Client: A glutamate on one of the target's helices sits amid several antibody loops. The target is an ABM domain-containing protein from Carbonactinospora thermoautotrophica.

Its sequence is: MKTSRDVPASPPRSTAKLRVVHLVRLHEGAEARFLEAYEQVGRQITTVQGHLSGQLCQSTEDPLQWIITSEWQAPEHYFAWLEGDGHRELVAPMHACVQESRSFRFTVRRETAS

The starting antibody Fv is: VH: EVQLQQSGPVLVKPGASVKISCKASGYTFTSYIMHWVRQSNGKSLEWIGRIIPEDGDTSYKHNFKDKASLTVDKSSSTAYMELHSLTSEDSAVYYCARSRLGYWGQGTTLTVSS VL: QAVVTQESALTTSPGETVTLTCRSSTGAVKSRAFTNWVQEKPDHLFTGLIAGTGKRGPGVPARFSGSLIGDKAALTITGAQTEDEAIYFCALLIGDHQVFGGGTKLTVL

This is the structural model for those sequences.
């Protein structure tokens, strides 16, 4: 696919892919509702321009600790979705399951695939 | 009814700092991005930056990175913009505006005069 | 660094269709999702007209619509009315920044 001559340095941060990570802690007993809420968001988000992938991951050590991660073709796609009409209503059931959360946004600088 | 109520007009000397408030009501404060915009005598609008109230994440236009500091107080549903090292060129009307720029505060007139 | 360009002024008449455009220096506007349109009326009265998906703000008349035309975002007023005389700004989402155009002064005579 790429030669050493064709393997560029990182894309400029303004045009690079965006990785979003939400570190969330669930309320006790909320797992089933949380999974269902994630699936509802997933049905909509997979139709959004520039959305590339998403994963929902549970800690191997603390069953209440989760991450929601997604990858976007460029930052404006994510922020357009975040500000989109109906977004608040779409994500509200998921947020109801969450005791506390932190969100992080990263520019993708390097990646590998098998 | 969505309302964004800003603090009153400010007259200060060069070199001062000021803090402008934007109190939100009629909606869930943490569900929407807050933008800050200024309008100078030439009637142009200039985006200053935005804050995501849920996690406090900020982003600024390059020329405002050392000029403006955005914060929120979630308990009072209030966004703040602090402006530093003021000069006469900072004299303008400053606005807060909610996601998608649909709702705007009434503006805060800042006059920097020796 | 991005510059957003709008017509400085346009004149129309009641009942006519007028289209305002919004161009990015960074390239074609790729989605209506990246465009917001805002109206300024006297005494600094700012109203969001068209949100990113083309949805009109609350109370915004159906005669206002947003689209993409060629490389530009566009605001069309179908059947302009005298109360539409105002300054119209576009803001383009580029990265996580909003970049305003210079505004179009619309005169309706």
């Amino acid at each position: 696919m790429k030669t050493s001559r064709d393997v560029p340095a990182s894309p400029p941060r303004s045009t690079a892919k965006l990785r979003v990570v939400h570190l969330v802690r669930l309320h006790e007993g909320a797992e089933a509702r949380f999974l269902e809420a994630y699936e509802q968001v997933g049905r909509q988000i997979t139709t959004v321009q520039g959305h590339l992938s998403g994963q929902l991951c549970q800690s191997t050590e603390d069953p209440l600790q989760w991450i929601i991660t997604s990858e976007w073709q460029a930052p404006e796609h994510y922020f357009a979705w975040l500000e989109g009409d109906g977004h608040r209503e779409l994500v509200a059931p998921m947020h109801a399951c969450v005791q506390e959360s932190r969100s992080f946004r990263f520019t993708v600088r390097r990646e590998t695939a098998s | 009814e969505v309302q964004l109520q800003q603090s009153g007009p400010v007259l200060v000397k060069p070199g001062a700092s000021v803090k402008i408030s934007c109190k939100a009501s009629g909606y869930t404060f943490t569900s929407y991005i807050m933008h800050w915009v200024r309008q100078s005598n030439g009637k142009s609008l200039e985006w200053i930056g935005r804050i995501i109230p849920e996690d406090g994440d900020t982003s600024y236009k390059h020329n405002f990175k050392d000029k403006a500091s955005l914060t929120v107080d979630k308990s009072s549903s209030t966004a703040y913009m602090e402006l530093h090292s003021l000069t006469s060129e900072d004299s303008a009307v400053y606005y807060c505006a909610r996601s998608r720029l649909g709702y705007w505060g009434q503006g805060t007139t800042l006059t920097v005069s020796s | 660094q991005a510059v957003v360009t709008q017509e400085s002024a346009l004149t129309t008449s009641p009942g006519e269709t007028v289209t305002l455009t919004c161009r990015s220096s960074t390239g074609a506007v790729k989605s209506r999702a990246f465009t917001n349109w805002v109206q300024e009326k006297p005494d600094h009265l700012f109203t969001g007209l068209i949100a990113g998906t083309g949805k009109r703000g609350p109370g915004v008349p159906a005669r206002f619509s947003g689209s993409l035309i060629g490389d530009k975002a566009a605001l069309t007023i179908t059947g302009a009315q005298t109360e539409d005389e105002a300054i119209y700004f576009c803001a383009l989402l580029i990265g996580d920044h909003q970049v305003f155009g210079g505004g179009t002064k619309l005169t309706v005579l």

Consultant: That is Glu83, numbering sequentially along each chain. Every structure here is computed, and every effect comes from a modelled assessment of the interface, not a measurement.

Client: Summarise the binding consequence of heavy Glu54 to His with light Phe34 to Lys.

Consultant: Reduced predicted binding. His54 hydrogen-bonds to target Ser101 and Lys34 forms a salt bridge with target Glu76, but the ring's packing on target His77 and Ala80 goes, as does light Lys55's contact with target Asp85. The polar gains apparently cannot replace that packing.

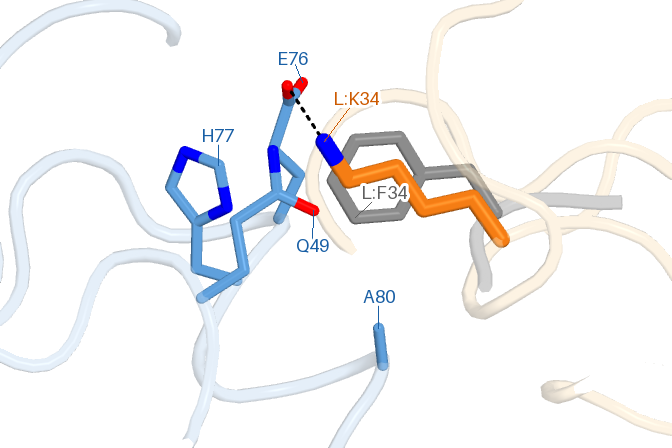
Light Phe34 to Lys near target Glu76, His77 and Ala80, with the old side chain gray, the new orange and target residues blue. Only one of the repeated predictions is pictured each time, with dashes for its possible hydrogen bonds; the text goes by what most predictions agree on, which may be fewer bonds.

Client: How does heavy Ser99 to Arg with light Leu93 to Val compare with the best design so far?

Consultant: It is predicted to bind far more weakly than the start. Arg99 trades packing on target Glu83 for a salt bridge with Asp85. Leu93 covered target Glu76, Phe79 and Ala80; the shorter valine reaches only Glu76, probably leaving hydrophobic surface poorly covered.

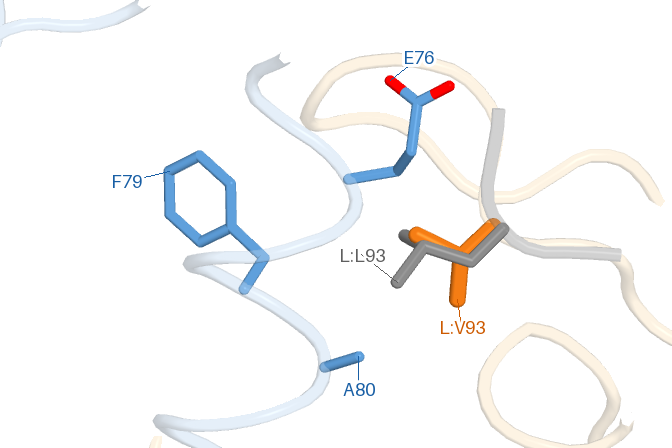
Light Leu93 to Val beside target Glu76, Phe79 and Ala80.

Client: What's the verdict on light Ala33 to Ile with light Lys55 to Arg?

Consultant: Unfavourable, with weaker predicted binding. Arg55 adds a salt bridge to target Asp85, but Ile33 finds no lasting contact. Neighbouring contacts shift, and light Ser31 loses its hydrogen bond to target Gln49, so the bulkier residue may disturb its loop.

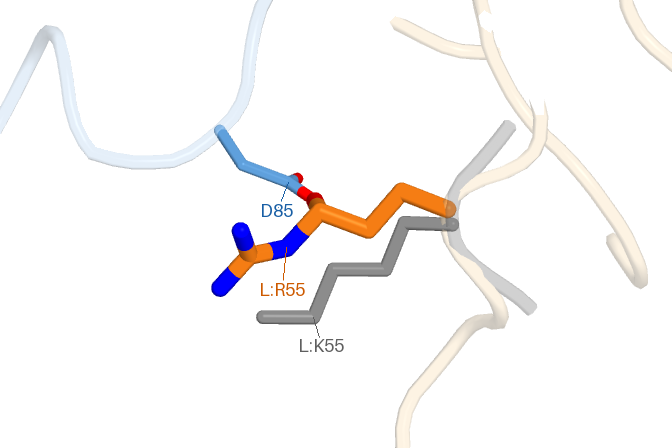
Light Lys55 to Arg beside target Asp85.

Client: Summarise light Lys55 to Asn, Leu93 to Tyr and Gly95 to Pro together.

Consultant: Greatly reduced predicted binding, with no reliable placement on the target. Gly95's backbone hydrogen-bonded to target Glu76; proline lacks an amide hydrogen and restricts the loop, while tyrosine may crowd leucine's spot. Both explanations are conjecture.

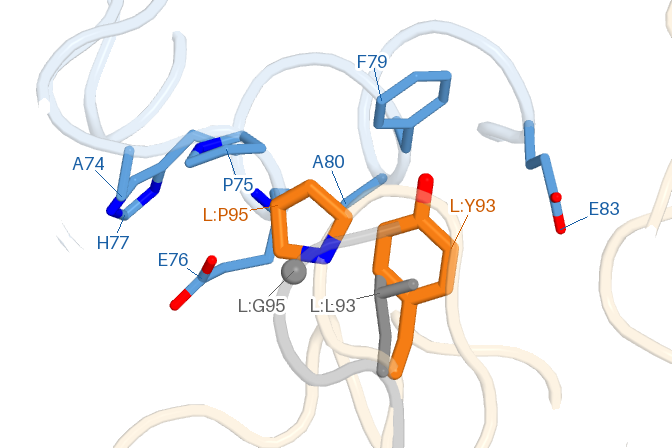
Light Leu93 to Tyr and Gly95 to Pro, overlaid on the earlier pose near target Glu76, Phe79 and Ala80.

Client: How does heavy Arg50 to Trp with light Leu93 to His and Gly95 to Lys compare?

Consultant: It is expected to bind far more weakly. The docking is too uncertain to read contacts. Arg50 only grazed target Phe79, and changing the two light residues plausibly upsets their fit around target Glu76.

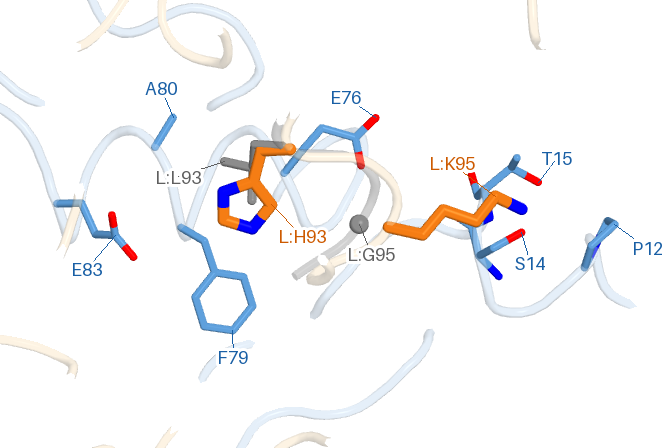
Light Leu93 to His and Gly95 to Lys, overlaid on the earlier pose near target Glu76, Phe79 and Ala80.

Client: Your verdict on heavy Ile33 to Trp, His35 to Tyr and Glu54 to Ser?

Consultant: Strongly unfavourable in the prediction, and no dependable complex emerges. Ile33 lay against target Leu82 and Glu83, and His35 hydrogen-bonded to Glu83. Two larger rings may not fit there.

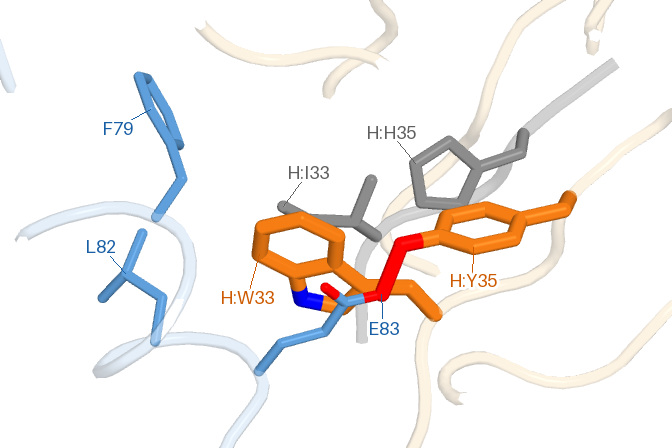
Heavy Ile33 to Trp and His35 to Tyr near target Phe79, Leu82 and Glu83.

Client: Summarise the effect of heavy Glu54 to Gln with light Phe34 to Ser.

Consultant: Reduced predicted binding. Position 54 stays at the fringe, while serine loses the ring's packing on target Glu76, His77 and Ala80. That suggests this helix face needs a broad side chain, though Phe34 again changes in company.

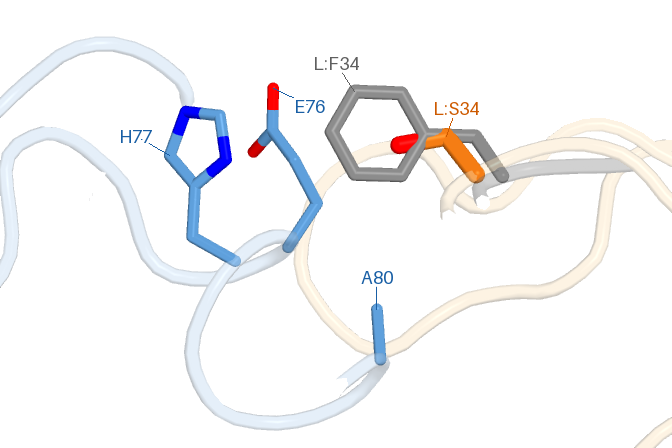
Light Phe34 to Ser beside target Glu76, His77 and Ala80.

Client: How does heavy Ser99 to Phe with light Leu93 to Asp and Ile94 to Thr compare?

Consultant: It is modelled as binding far more weakly, without a trustworthy pose. Ile94 had no lasting contact to lose. Asp93 would put negative charge near target Glu76 and the nonpolar Phe79, and Phe99 could crowd target Glu83.

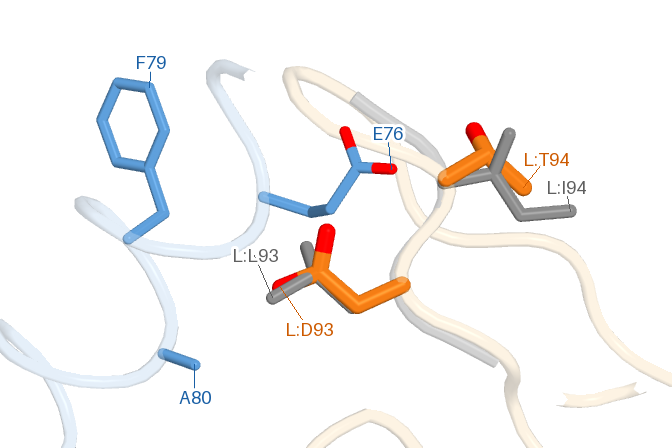
Light Leu93 to Asp and Ile94 to Thr, overlaid on the earlier pose near target Glu76, Phe79 and Ala80.

Client: What's the verdict on heavy Arg100 to Lys with light Lys55 to Glu?

Consultant: Neutral: predicted binding is about the same, so the start stays. Lys100 keeps the backbone hydrogen bond to target Glu83 and gains a salt bridge with Asp85, while Glu55 brings a like charge near that aspartate. Gain and penalty may cancel.

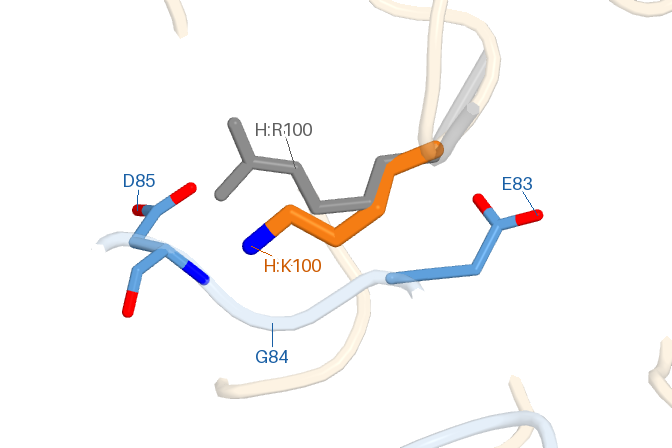
Heavy Arg100 to Lys beside target Glu83, Gly84 and Asp85.

Client: Summarise heavy Arg100 to His with light Leu93 to Lys.

Consultant: Sharply reduced predicted binding, with the antibody's position unresolved. Histidine may not reproduce arginine's hold on target Glu83, and lysine brings charge to the nonpolar patch at target Phe79 and Ala80.

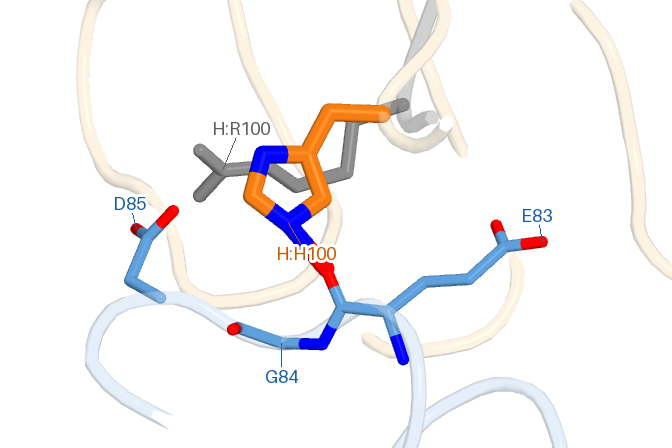
Heavy Arg100 to His beside target Glu83, Gly84 and Asp85.

Client: How does heavy His35 to Ser and Asp57 to Leu with light Ser31 to Thr compare?

Consultant: It is predicted to bind more weakly. Ser35 and Thr31 lose hydrogen bonds to target Glu83 and Gln49 respectively, and Leu57 merely rests on target Arg105 where aspartate paired with its charge. Heavy Arg50 gains a salt bridge to Glu83, but heavy Arg100's backbone lets go of it.

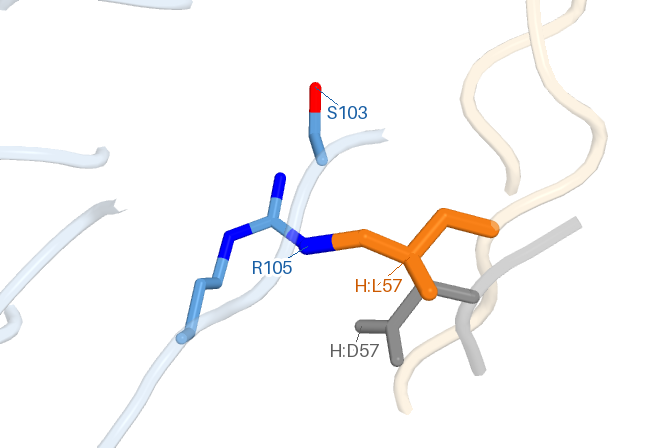
Heavy Asp57 to Leu beside target Ser103 and Arg105.

Client: Your verdict on heavy Ile33 to Val and Asp55 to Glu with light Asp96 to Glu?

Consultant: Favourable: predicted binding improves, making this the best design so far. Val33 gives up target Leu82 but keeps Glu83. Glu55 hydrogen-bonds to target Ser103, and Glu96 adds a salt bridge with target Arg105 while still touching Phe79. The longer acids' reach probably helps.

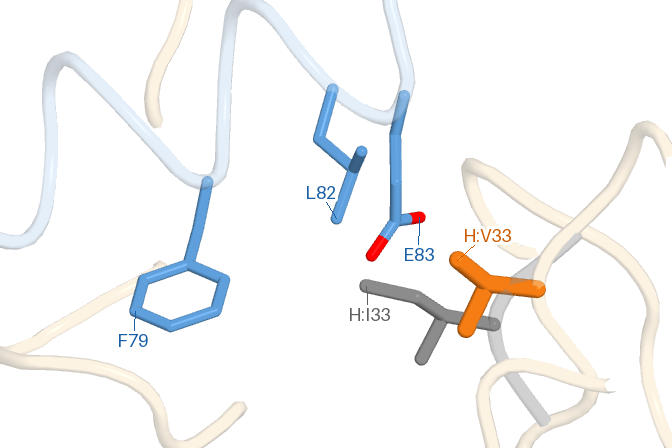
Heavy Ile33 to Val beside target Phe79, Leu82 and Glu83.

Client: Summarise adding heavy Ile52 to Thr, Glu55 to Gly and Asp57 to Glu.

Consultant: Enhanced predicted binding, and all three carry forward. Position 52 remains marginal, and Gly55 surrenders the bond to target Ser103. However, Glu57 keeps the salt bridge with target Arg105, packs against Ser103 and hydrogen-bonds to Tyr78. Heavy Thr58's backbone also engages Arg105, suggesting the loop sits better along the strand.

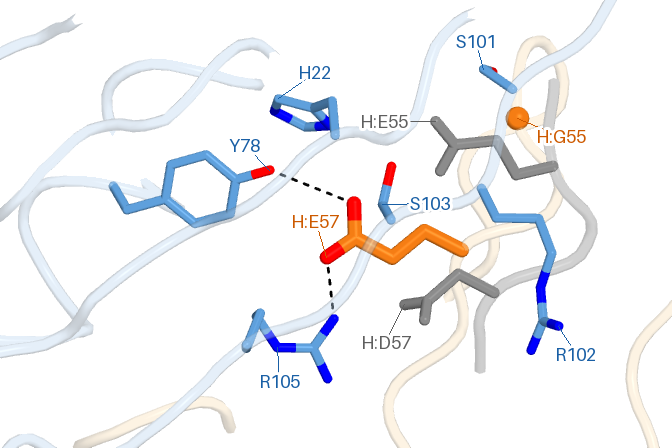
Heavy Asp57 to Glu and Glu55 to Gly near target Tyr78, Ser101, Ser103 and Arg105.

Client: How does heavy Val33 to Arg with heavy Arg50 to Trp compare with that design?

Consultant: It is predicted to bind far more weakly, so both are dropped. Trp50 still touches target Phe79, and Arg33 takes over Arg50's salt bridge with target Glu83. Yet heavy Glu57 loses its bond to target Tyr78 and heavy Glu54 leaves target His95, so the added bulk may displace their loop.

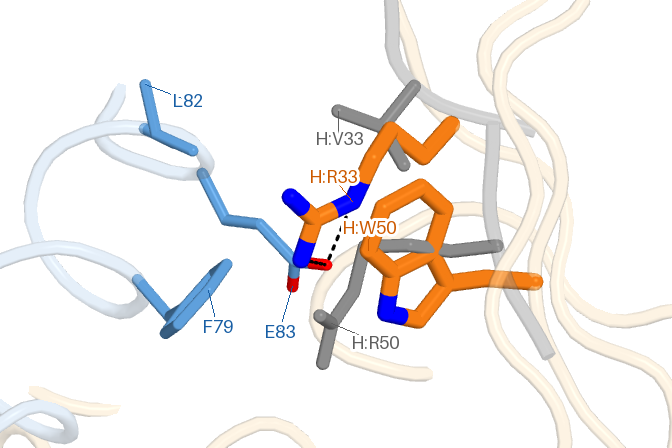
Heavy Val33 to Arg and Arg50 to Trp near target Phe79, Leu82 and Glu83.

Client: What's the verdict on heavy Tyr32 to Ser with heavy Gly56 to Asp?

Consultant: Favourable, with stronger predicted binding, and both are kept. Position 32 only brushes target Arg88 either way. Where glycine made no lasting contact, Asp56 hydrogen-bonds to target Ser101 and pairs backbone to backbone with Ser103, probably fastening the loop to the strand. Heavy Thr30's backbone also bonds to Arg88, and light Lys55 forms a salt bridge with target Asp85.

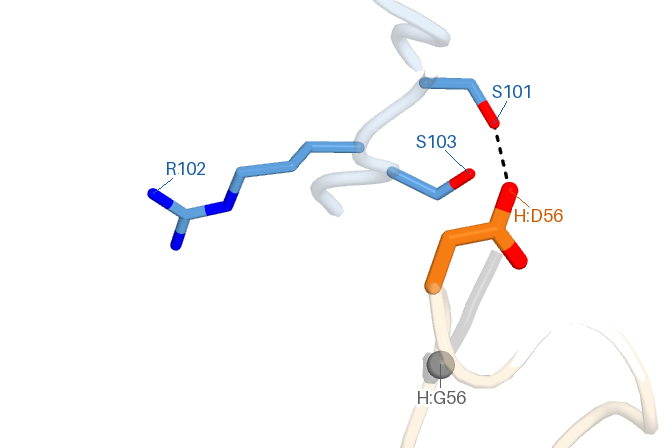
Heavy Gly56 to Asp beside target Ser101, Arg102 and Ser103.

Client: Which design is best overall?

Consultant: That last one, with a confidently modelled interface and far better predicted binding than the start.

Its sequence is: VH: EVQLQQSGPVLVKPGASVKISCKASGYTFTSSVMHWVRQSNGKSLEWIGRITPEGDETSYKHNFKDKASLTVDKSSSTAYMELHSLTSEDSAVYYCARSRLGYWGQGTTLTVSS VL: QAVVTQESALTTSPGETVTLTCRSSTGAVKSRAFTNWVQEKPDHLFTGLIAGTGKRGPGVPARFSGSLIGDKAALTITGAQTEDEAIYFCALLIGEHQVFGGGTKLTVL

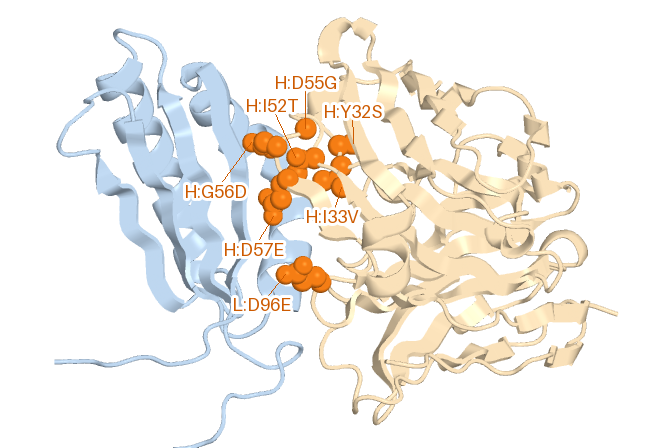
The final complex, with the target pale blue, the binder pale orange and side chains differing from the start as orange spheres.

Client: What does this target want from a binder?

Consultant: The predictions favor surrounding target Glu83 with hydrogen-bonding and positive partners, heavy His35, Arg50 and the Arg100 backbone, beside a compact heavy Val33. The helix face from target Glu76 to Ala80 suits hydrophobic light Phe34 and Leu93, with light Gly95 offering its backbone.

They also favor acids with enough reach: heavy Glu57 and light Glu96 for target Arg105, heavy Glu54 for target Arg88, and heavy Asp56 along target Ser101 and Ser103. Light Lys55 complements target Asp85.

Avoid bulky replacements at heavy 33, 35 and 50, and trading the packing of light Phe34 or Leu93 for charge or smaller size. Since substitutions always come in groups here, each position's role remains an inference.